# Stepwise design of a nanobody against Csm2

The target was the CRISPR system Cms protein Csm2: MMNGRQEKFKKIKELKKLIDQHKGLEHINLKELLKPEGGFAKEIVREAGLTISQLRKIFAEFKAIYHKYNKNPDEAKYQMYKLYPLIQYQINRDVIEKEFGYLIFSILDSLDSNPTEQNFKRTMDFMEALVAYAKTKA

The starting binder was a nanobody, numbered sequentially along its chain: EVQLVESGGGLVQAGGSLGLSCSASGLTLSSNVNGWYRQAPGKQREFVARIGLFGKTEYADTVKGRFTISRDNAKNTVYLQMNSLKPEDTAVYYCSSRPIGGPTYWGQGTLVTVSS

Modelled complex:
């Protein structure tokens, strides 16, 4: 057994690499992102042991950003920037696995550099899927 | 009535330096993602440098350490400082600006020729 942590977070690391490479979620195959068997969202819930409690604040922040970015772009920008220390704080307190936190940073970095309507929509679709799959099991 | 205007292009010797600027009207660059791209004859337009919403800079590997993107919010202008220029840097350079949730706006381009 070489490194159980490397094997454990395979899907998270794969998606992070794709997000960094494509500058966000907008070019990632929607079926592969969301499908219930072998898809990124469901496997990441499993790999990181994500619970509704862990996702609630992160989801609420992304939902608020999604609803305001068209009408209040500077306010959405500010809220996105404040999410970085929030995620780091959750990593530091072991509220979330660091690998999941790093995935969220990659999503935020992609919105920073590529703030397209589709990138925001796909980000919200992914967050909703994480919440949905966390509800169906542990 | 959005307009991006590049300036500063010209002929420069290999190893030399050149500063490009991009002035905007109809956009507030500090609220946008700003970038520089280039297109050499017969090639596709390629990414050179970007400054994101939060001021984070990114560079193509081919220019890292040689080029610097910056922004002056008071002048509503984005810059590209190009040092240690090589003949393969010869291209038309385009600035870009993208508002949150909006389309990418492009300038008309400025020619940079690096002679050996």
């Amino acid at each position: 057994m070489m490194n159980g942590r490397q094997e454990k977070f395979k899907k998270i690391k794969e998606l992070k690499k794709l997000i960094d490479q494509h500058k966000g979620l907008e070019h990632i195959n929607l079926k592969e992102l969301l499908k219930p068997e072998g898809g990124f969202a469901k496997e990441i819930v499993r790999e990181a042991g994500l619970t509704i409690s862990q996702l609630r604040k992160i989801f609420a922040e992304f939902k608020a950003i999604y609803h305001k970015y068209n009408k209040n772009p500077d306010e959405a920008k500010y809220q996105m920037y404040k999410l970085y220390p929030l995620i780091q704080y959750q990593i530091n307190r072991d509220v979330i696995e660091k690998e999941f936190g790093y995935l969220i940073f990659s999503i935020l970095d992609s919105l920073d550099s590529n703030p397209t309507e589709q990138n925001f929509k796909r980000t919200m679709d992914f967050m909703e899927a994480l919440v949905a799959y966390a509800k169906t099991k542990a | 009535e959005v307009q991006l205007v590049e300036s500063g292009g010209g002929l420069v010797q290999a190893g030399g330096s050149l500063g490009l600027s991009c002035s905007a009207s109809g956009l507030t660059l500090s609220s946008n993602v700003n970038g520089w791209y280039r297109q050499a004859p017969g090639k596709q337009r390629e990414f050179v440098a970007r400054i994101g919403l939060f001021g984070k800079t990114e560079y193509a590997d081919t220019v890292k350490g040689r080029f610097t993107i910056s922004r002056d919010n008071a002048k509503n202008t984005v810059y590209l400082q190009m040092n240690s220029l090589k003949p393969e840097d010869t291209a038309v350079y385009y600035c870009s600006s993208r508002p949150i949730g909006g389309p990418t706006y492009w300038g008309q381009g400025t020619l940079v020729t690096v002679s050996s």

All structures and effects on binding described here were computed, and are best read as plausible predictions rather than measurements.

## Round 1: S31T

The predicted binding outcome for S31T, compared with the starting design, was a wash. Binder Ser31, in CDR1, had formed a hydrogen bond to target Asp74, whereas Thr31, with its extra methyl group, rested against that residue. The site appeared to tolerate either small side chain. The starting design remained the parent, the best design so far and the basis for the next round.

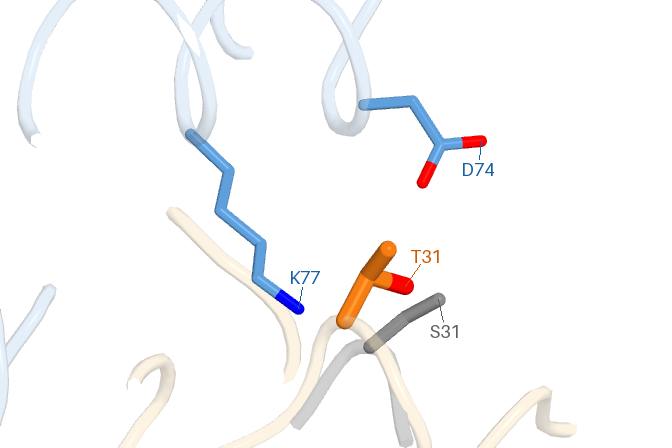
S31T beside target Asp74 and Lys77, with the old side chain gray, the new one orange and target residues blue. In every panel, a dashed line is a polar contact in that particular model; the discussion ignores those that don't recur across predictions.

## Round 2: R50T + L53F + F54S + E58D

R50T + L53F + F54S + E58D in CDR2 sent predicted binding far below that of the parent. Binder Leu53 had lain against target Lys77, Asp112 and Pro115, and binder Phe54 against target Lys77, Met80, Tyr81, Tyr84 and Asp112. Target Lys23 had formed a salt bridge with binder Glu58 while also lying near the like charge of binder Arg50.

The variant could not be placed reliably on the target, so its contacts were unknown. Exchanging a well-packed ring for serine was a plausible cause, but the four replacements could not be judged separately. None was kept.

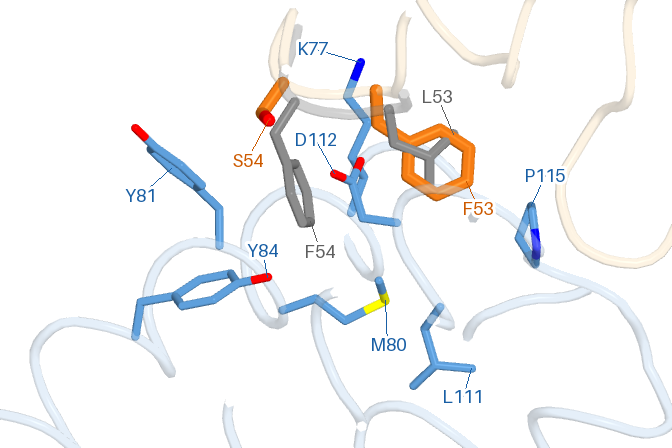
L53F + F54S overlaid on the parent's pose, with target Lys77, Met80, Tyr81, Tyr84, Asp112 and Pro115.

## Round 3: S30G + S31R + V33I + I100L

Given S30G + S31R + V33I + I100L, the binder was expected to bind far worse than the parent. In CDR1, the Ser30 backbone had hydrogen-bonded to target Lys77, and binder Ser31 to target Asp74, while binder Val33 touched target Ser113 and Pro115. In CDR3, Ile100 had nestled among target Tyr69, Pro73, Pro115 and Phe120.

No dependable model of the new complex emerged. A more flexible CDR1, a bulky arginine or altered hydrophobic shapes could each have contributed, and the parent was retained.

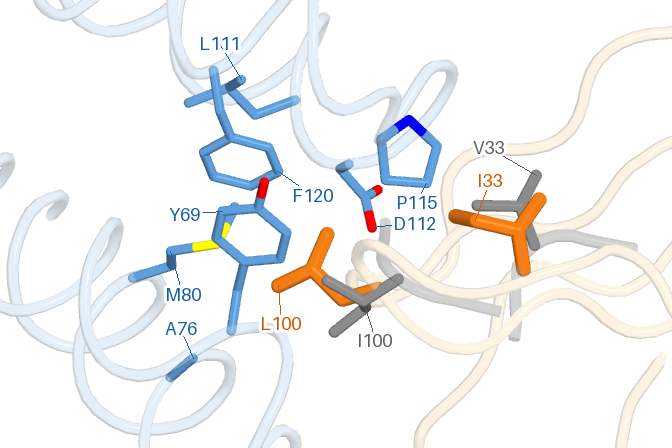
I100L + V33I with target residues including Tyr69, Asp112, Pro115 and Phe120.

## Round 4: V33L + F54L + R98I + I100V

The computed outcome for V33L + F54L + R98I + I100V, set against the parent, was a large loss. The replacements affected packing residues in all three binder loops, including CDR3 Arg98, which had leaned on target Pro115 and Thr116. Every new side chain was hydrophobic, yet the variant found no convincing binding position and was dropped. This suggested that the surface required particular shapes as well as nonpolar character.

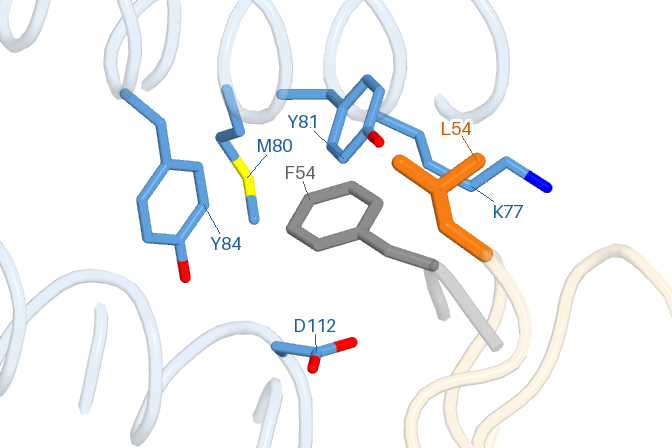
F54L superimposed on the parent's pose, with target Lys77, Met80, Tyr81, Tyr84 and Asp112.

## Round 5: F54R

F54R alone brought predicted binding sharply down from the parent's level. The ring of binder Phe54 had occupied a patch lined by target Met80, Tyr81 and Tyr84, whose sulfur-containing and aromatic side chains are good partners for a phenyl group. With arginine, the binder's placement became uncertain. A flexible, charged side chain probably matched this patch poorly and would be costly to remove from water. Phe54 stayed.

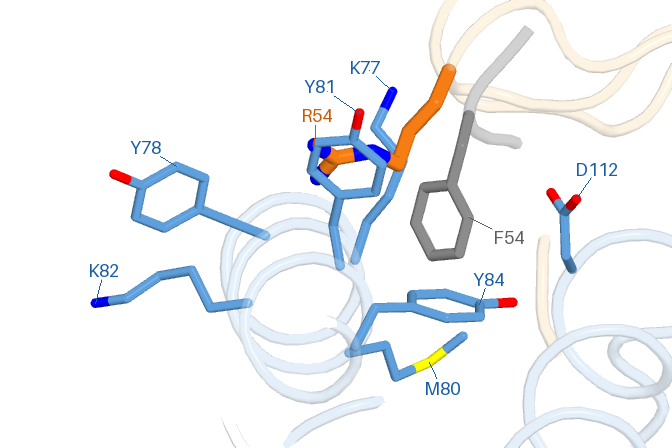
F54R laid onto the parent's pose, near target Lys77, Met80, Tyr81, Tyr84 and Asp112.

## Round 6: S31T + R50S + K56Y + E58Y

With S31T + R50S + K56Y + E58Y, the binder was predicted to bind better than the parent. In CDR2, position 58 gave up its salt bridge to target Lys23, and the new tyrosine hydrogen-bonded to target Asp112 and lay against target Ser113. Binder position 56 lost its salt bridge to target Asp109, its tyrosine only grazing target Tyr81, Tyr84 and Asp112. Binder Ser50 made no consistent contact, and binder Thr31 brushed target Asp74 and Lys77.

Removing binder Arg50 may have relieved repulsion from target Lys23, while tyrosine at 58 offered both a packing surface and a hydroxyl group. No single replacement could be credited, although S31T alone had been neutral. All four were carried forward in the new parent.

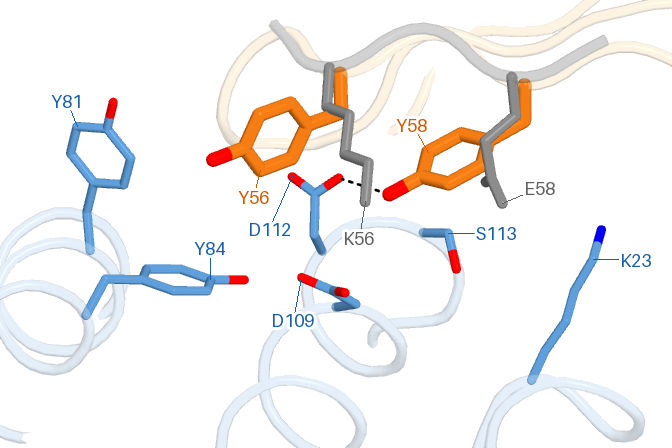
E58Y + K56Y with target Lys23, Tyr81, Tyr84, Asp109, Asp112 and Ser113.

## Round 7: I100Q

The modelled outcome for I100Q, relative to the new parent, was a large loss of binding. Binder Ile100 had fitted against target Tyr69, Pro73 and Phe120, but the glutamine variant yielded no trustworthy arrangement of the two chains. An amide needs hydrogen-bond partners, and this largely nonpolar cluster of rings presumably offered too few. Isoleucine was kept.

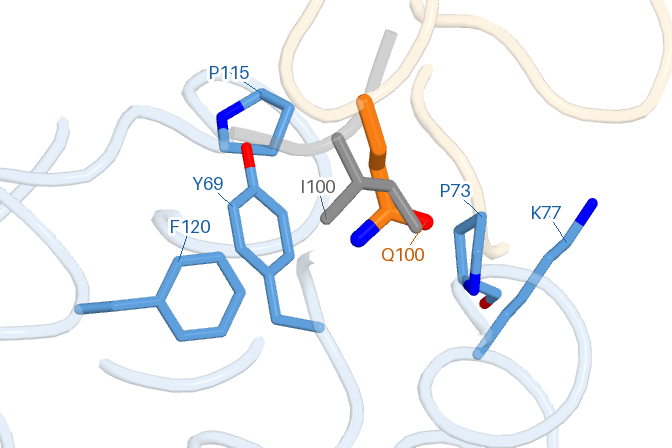
I100Q with target Tyr69, Pro73, Lys77, Pro115 and Phe120.

## Round 8: T31H + F54I + Y58M + G101N

T31H + F54I + Y58M + G101N left predicted binding far weaker than the parent's. The binder lost the Phe54 ring and the Tyr58 hydroxyl, both of which had met target Asp112. It also acquired a side chain at Gly101 in CDR3, whose backbone had hydrogen-bonded to that of target Pro115. The resulting complex was too uncertain to show which change mattered most, and the set was discarded.

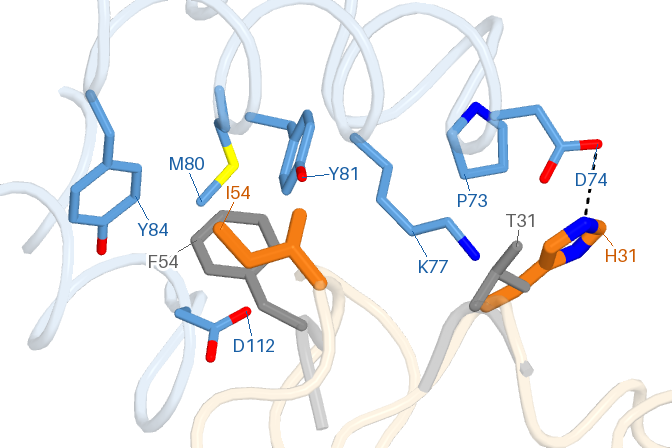
F54I + T31H with target Asp74, Lys77, Met80, Tyr81, Tyr84 and Asp112.

## Round 9: F54Y

Given F54Y, the binder was expected to bind much worse than the parent. Tyrosine added only a hydroxyl to the ring that had sat against target Met80, Tyr81 and Tyr84, yet no reliable binding geometry remained. The patch may have lacked room, or a polar partner, at the tip of the ring. Aromatic character alone was apparently insufficient, and the parent stood.

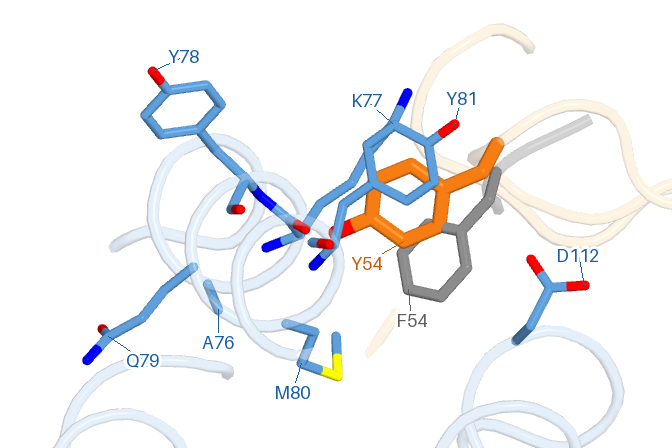
F54Y overlaid on the parent's pose, with target Lys77, Met80, Tyr81 and Asp112.

## Round 10: V33A + L53H + F54H + R98S

The predicted result of V33A + L53H + F54H + R98S, compared with the parent, was a heavy loss. Binder Leu53 and Phe54 had combined nonpolar packing with backbone hydrogen bonds to target Asp112. Binder Val33 had touched target Ser113 and Pro115, while binder Arg98 had hydrogen-bonded to target Asn114 and contacted target Thr116.

The variant had no well-defined place on the target and was set aside. Shortening two side chains and making two others more polar probably removed too much hydrophobic contact.

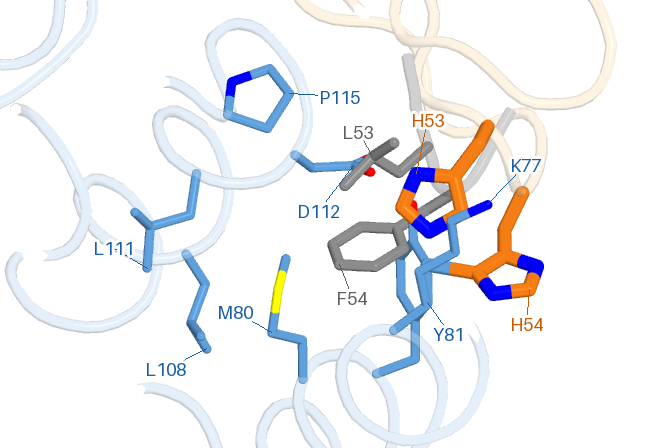
L53H + F54H with target Lys77, Met80, Tyr81, Asp112 and Pro115.

## Round 11: S30D + V33T + G52V + G55V

S30D + V33T + G52V + G55V drove computed binding steeply down from the parent's. Binder Gly52 and Gly55 flanked Leu53 and Phe54 in CDR2, and each had only skimmed target Asp112. Glycine permits close approaches and backbone angles that valine disfavors, so the loop may have been distorted. The added charge and polarity in CDR1 could also have mattered, and the new contacts were too uncertain to decide. The parent was unchanged.

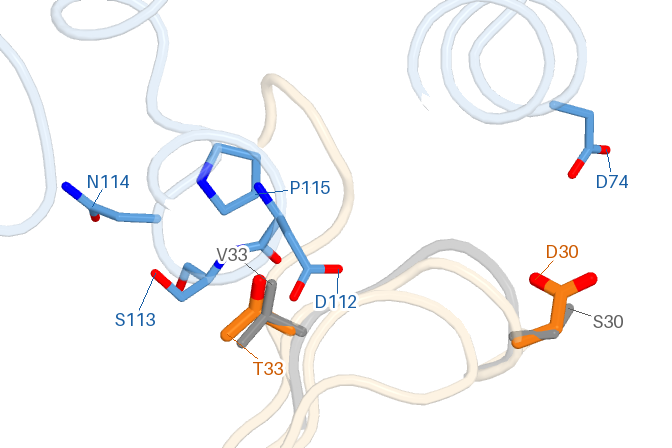
V33T + S30D superimposed on the parent's pose, with target Asp74, Asp112, Ser113, Asn114 and Pro115.

## Round 12: G55H

With G55H alone, the binder was predicted to bind far worse than the parent. The slight contact between binder Gly55 and target Asp112 did not explain so large an effect, and the variant could not be positioned with confidence. One possibility was that CDR2 needed glycine here to turn and present the neighboring Phe54. Glycine was retained.

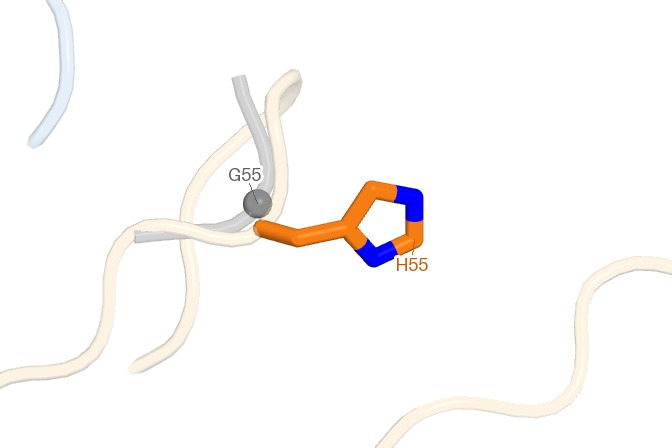
G55H laid onto the parent's pose, with no target residue close enough to be drawn.

## Round 13: T104P

The predicted binding outcome for T104P, judged against the parent, was a gain. Neither threonine nor proline at this CDR3 position made lasting contact with the target, and binder Arg98 lost its hydrogen bond to target Asn114, so the contacts did not account for the result. Proline restricts backbone rotation and may have steadied the loop carrying Ile100 and Gly101. This variant became the parent.

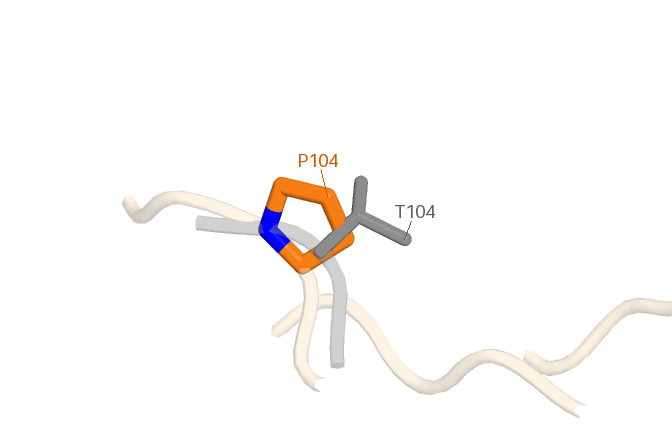
T104P, with no target residue near enough to be shown.

## Round 14: S30Y + F54M + G101Y + G102R

S30Y + F54M + G101Y + G102R lowered predicted binding relative to the parent. Binder Met54 preserved most of the phenylalanine's contacts but no longer reached target Lys77. Binder Tyr30 kept the backbone hydrogen bond to that lysine, while binder Arg102 made no stable contact where glycine had brushed target Pro115. Binder Tyr101 retained the backbone bond to target Pro115, added a hydrogen bond to the backbone of target Tyr66, and spread across target Tyr66, Tyr69, Asn70, Thr116, Glu117 and Phe120.

Packing also shifted elsewhere. Binder Leu53, Tyr56 and Tyr58 gained it against target Tyr69, Tyr84 and Asp112, respectively, while binder Leu53, Arg98 and Ile100 lost it against target Asp112, Thr116 and Pro73. The added contacts may have come at the expense of the existing fit. None of the replacements was kept.

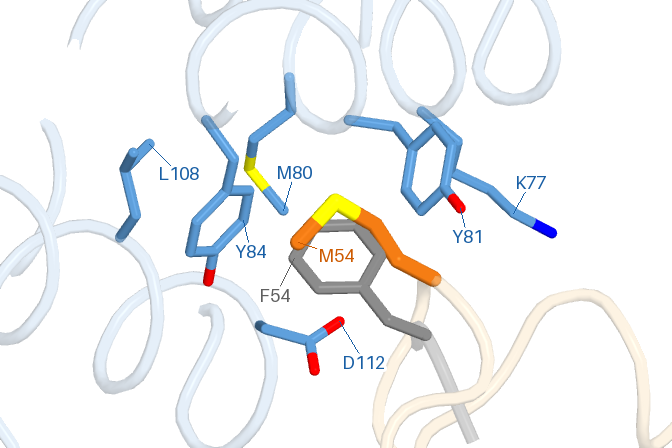
F54M with target Lys77, Met80, Tyr81, Tyr84, Leu108 and Asp112.

## Round 15: L53I

Given L53I, the binder was expected to bind better than the parent. Binder Ile53 kept the backbone hydrogen bonds to target Lys77 and Asp112 and still pressed against the aspartate, but lacked leucine's packing against target Lys77 and Pro115. Nearby, binder Tyr56 settled against target Asp112.

Isoleucine branches closer to the backbone than leucine does, which may have favored a CDR2 shape that fitted better around the aspartate. The replacement was carried forward.

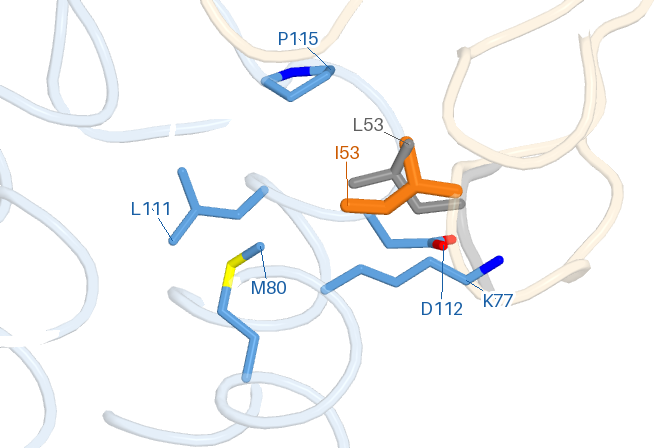
L53I with target Lys77, Met80, Leu111, Asp112 and Pro115.

## Round 16: Y58L

The computed outcome for Y58L, with the parent as reference, was a large loss. Binder Tyr58 had hydrogen-bonded to target Asp112 and rested against both that residue and target Ser113, whereas the leucine variant gave no credible complex. Leucine has neither a hydroxyl nor a flat ring, and either absence might have mattered on this polar surface. Tyrosine was kept.

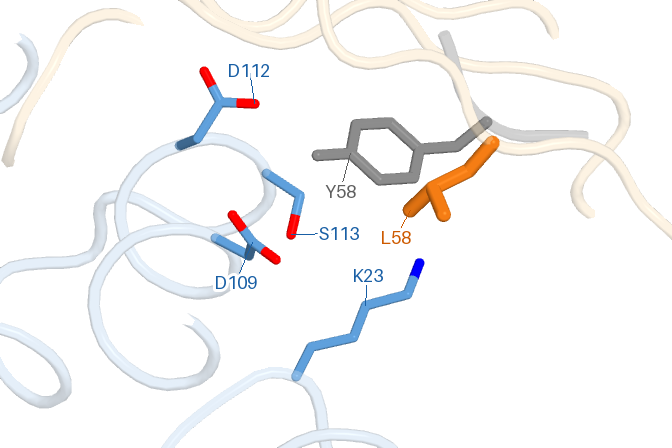
Y58L with target Lys23, Asp109, Asp112 and Ser113.

## The resulting design

The best design was that of round 15, carrying S31T + R50S + L53I + K56Y + E58Y + T104P. It was predicted to bind far better than the starting nanobody, although its interface was modelled with only moderate confidence.

Its sequence was: EVQLVESGGGLVQAGGSLGLSCSASGLTLSTNVNGWYRQAPGKQREFVASIGIFGYTYYADTVKGRFTISRDNAKNTVYLQMNSLKPEDTAVYYCSSRPIGGPPYWGQGTLVTVSS

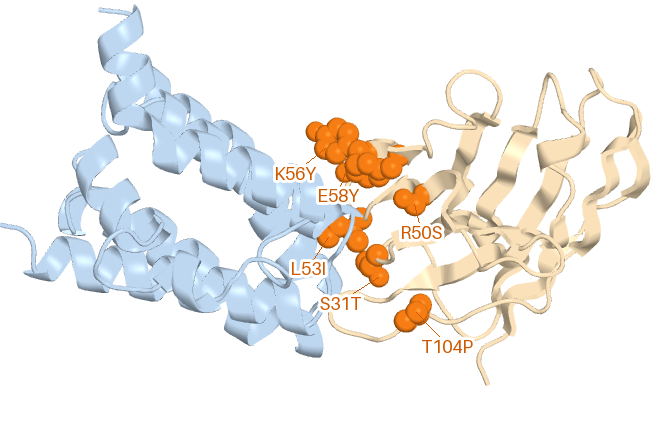
The whole final complex, with the target pale blue, the binder pale orange and side chains that differ from the start as orange spheres.

## What Csm2 wanted from a binder

The predictions favored two hydrophobic anchors: phenylalanine at binder position 54, against target Lys77, Met80, Tyr81 and Tyr84, and isoleucine at binder position 100, against target Tyr69, Pro73, Pro115 and Phe120. They also favored a CDR2 gathered around target Asp112, with backbone hydrogen bonds from binder Ile53 and Phe54, packing from Tyr56, and both packing and a hydrogen bond from Tyr58.

In supporting roles, binder Val33, Arg98 and the Gly101 backbone met target Pro115, and the binder's Ser30 backbone held target Lys77. Serine and threonine served about equally at binder position 31. Gly55 and Pro104 were preferred despite little or no target contact, perhaps for loop shape. A small, neutral residue at 50 and tyrosine at 56 were supported only as part of a group.

The predictions argued against arginine or even tyrosine at binder position 54, histidine at 55, leucine at 58 and glutamine at 100. Every variant that replaced Phe54 or Ile100 fared worse, whereas the starting salt bridges to target Lys23 and Asp109 could be given up.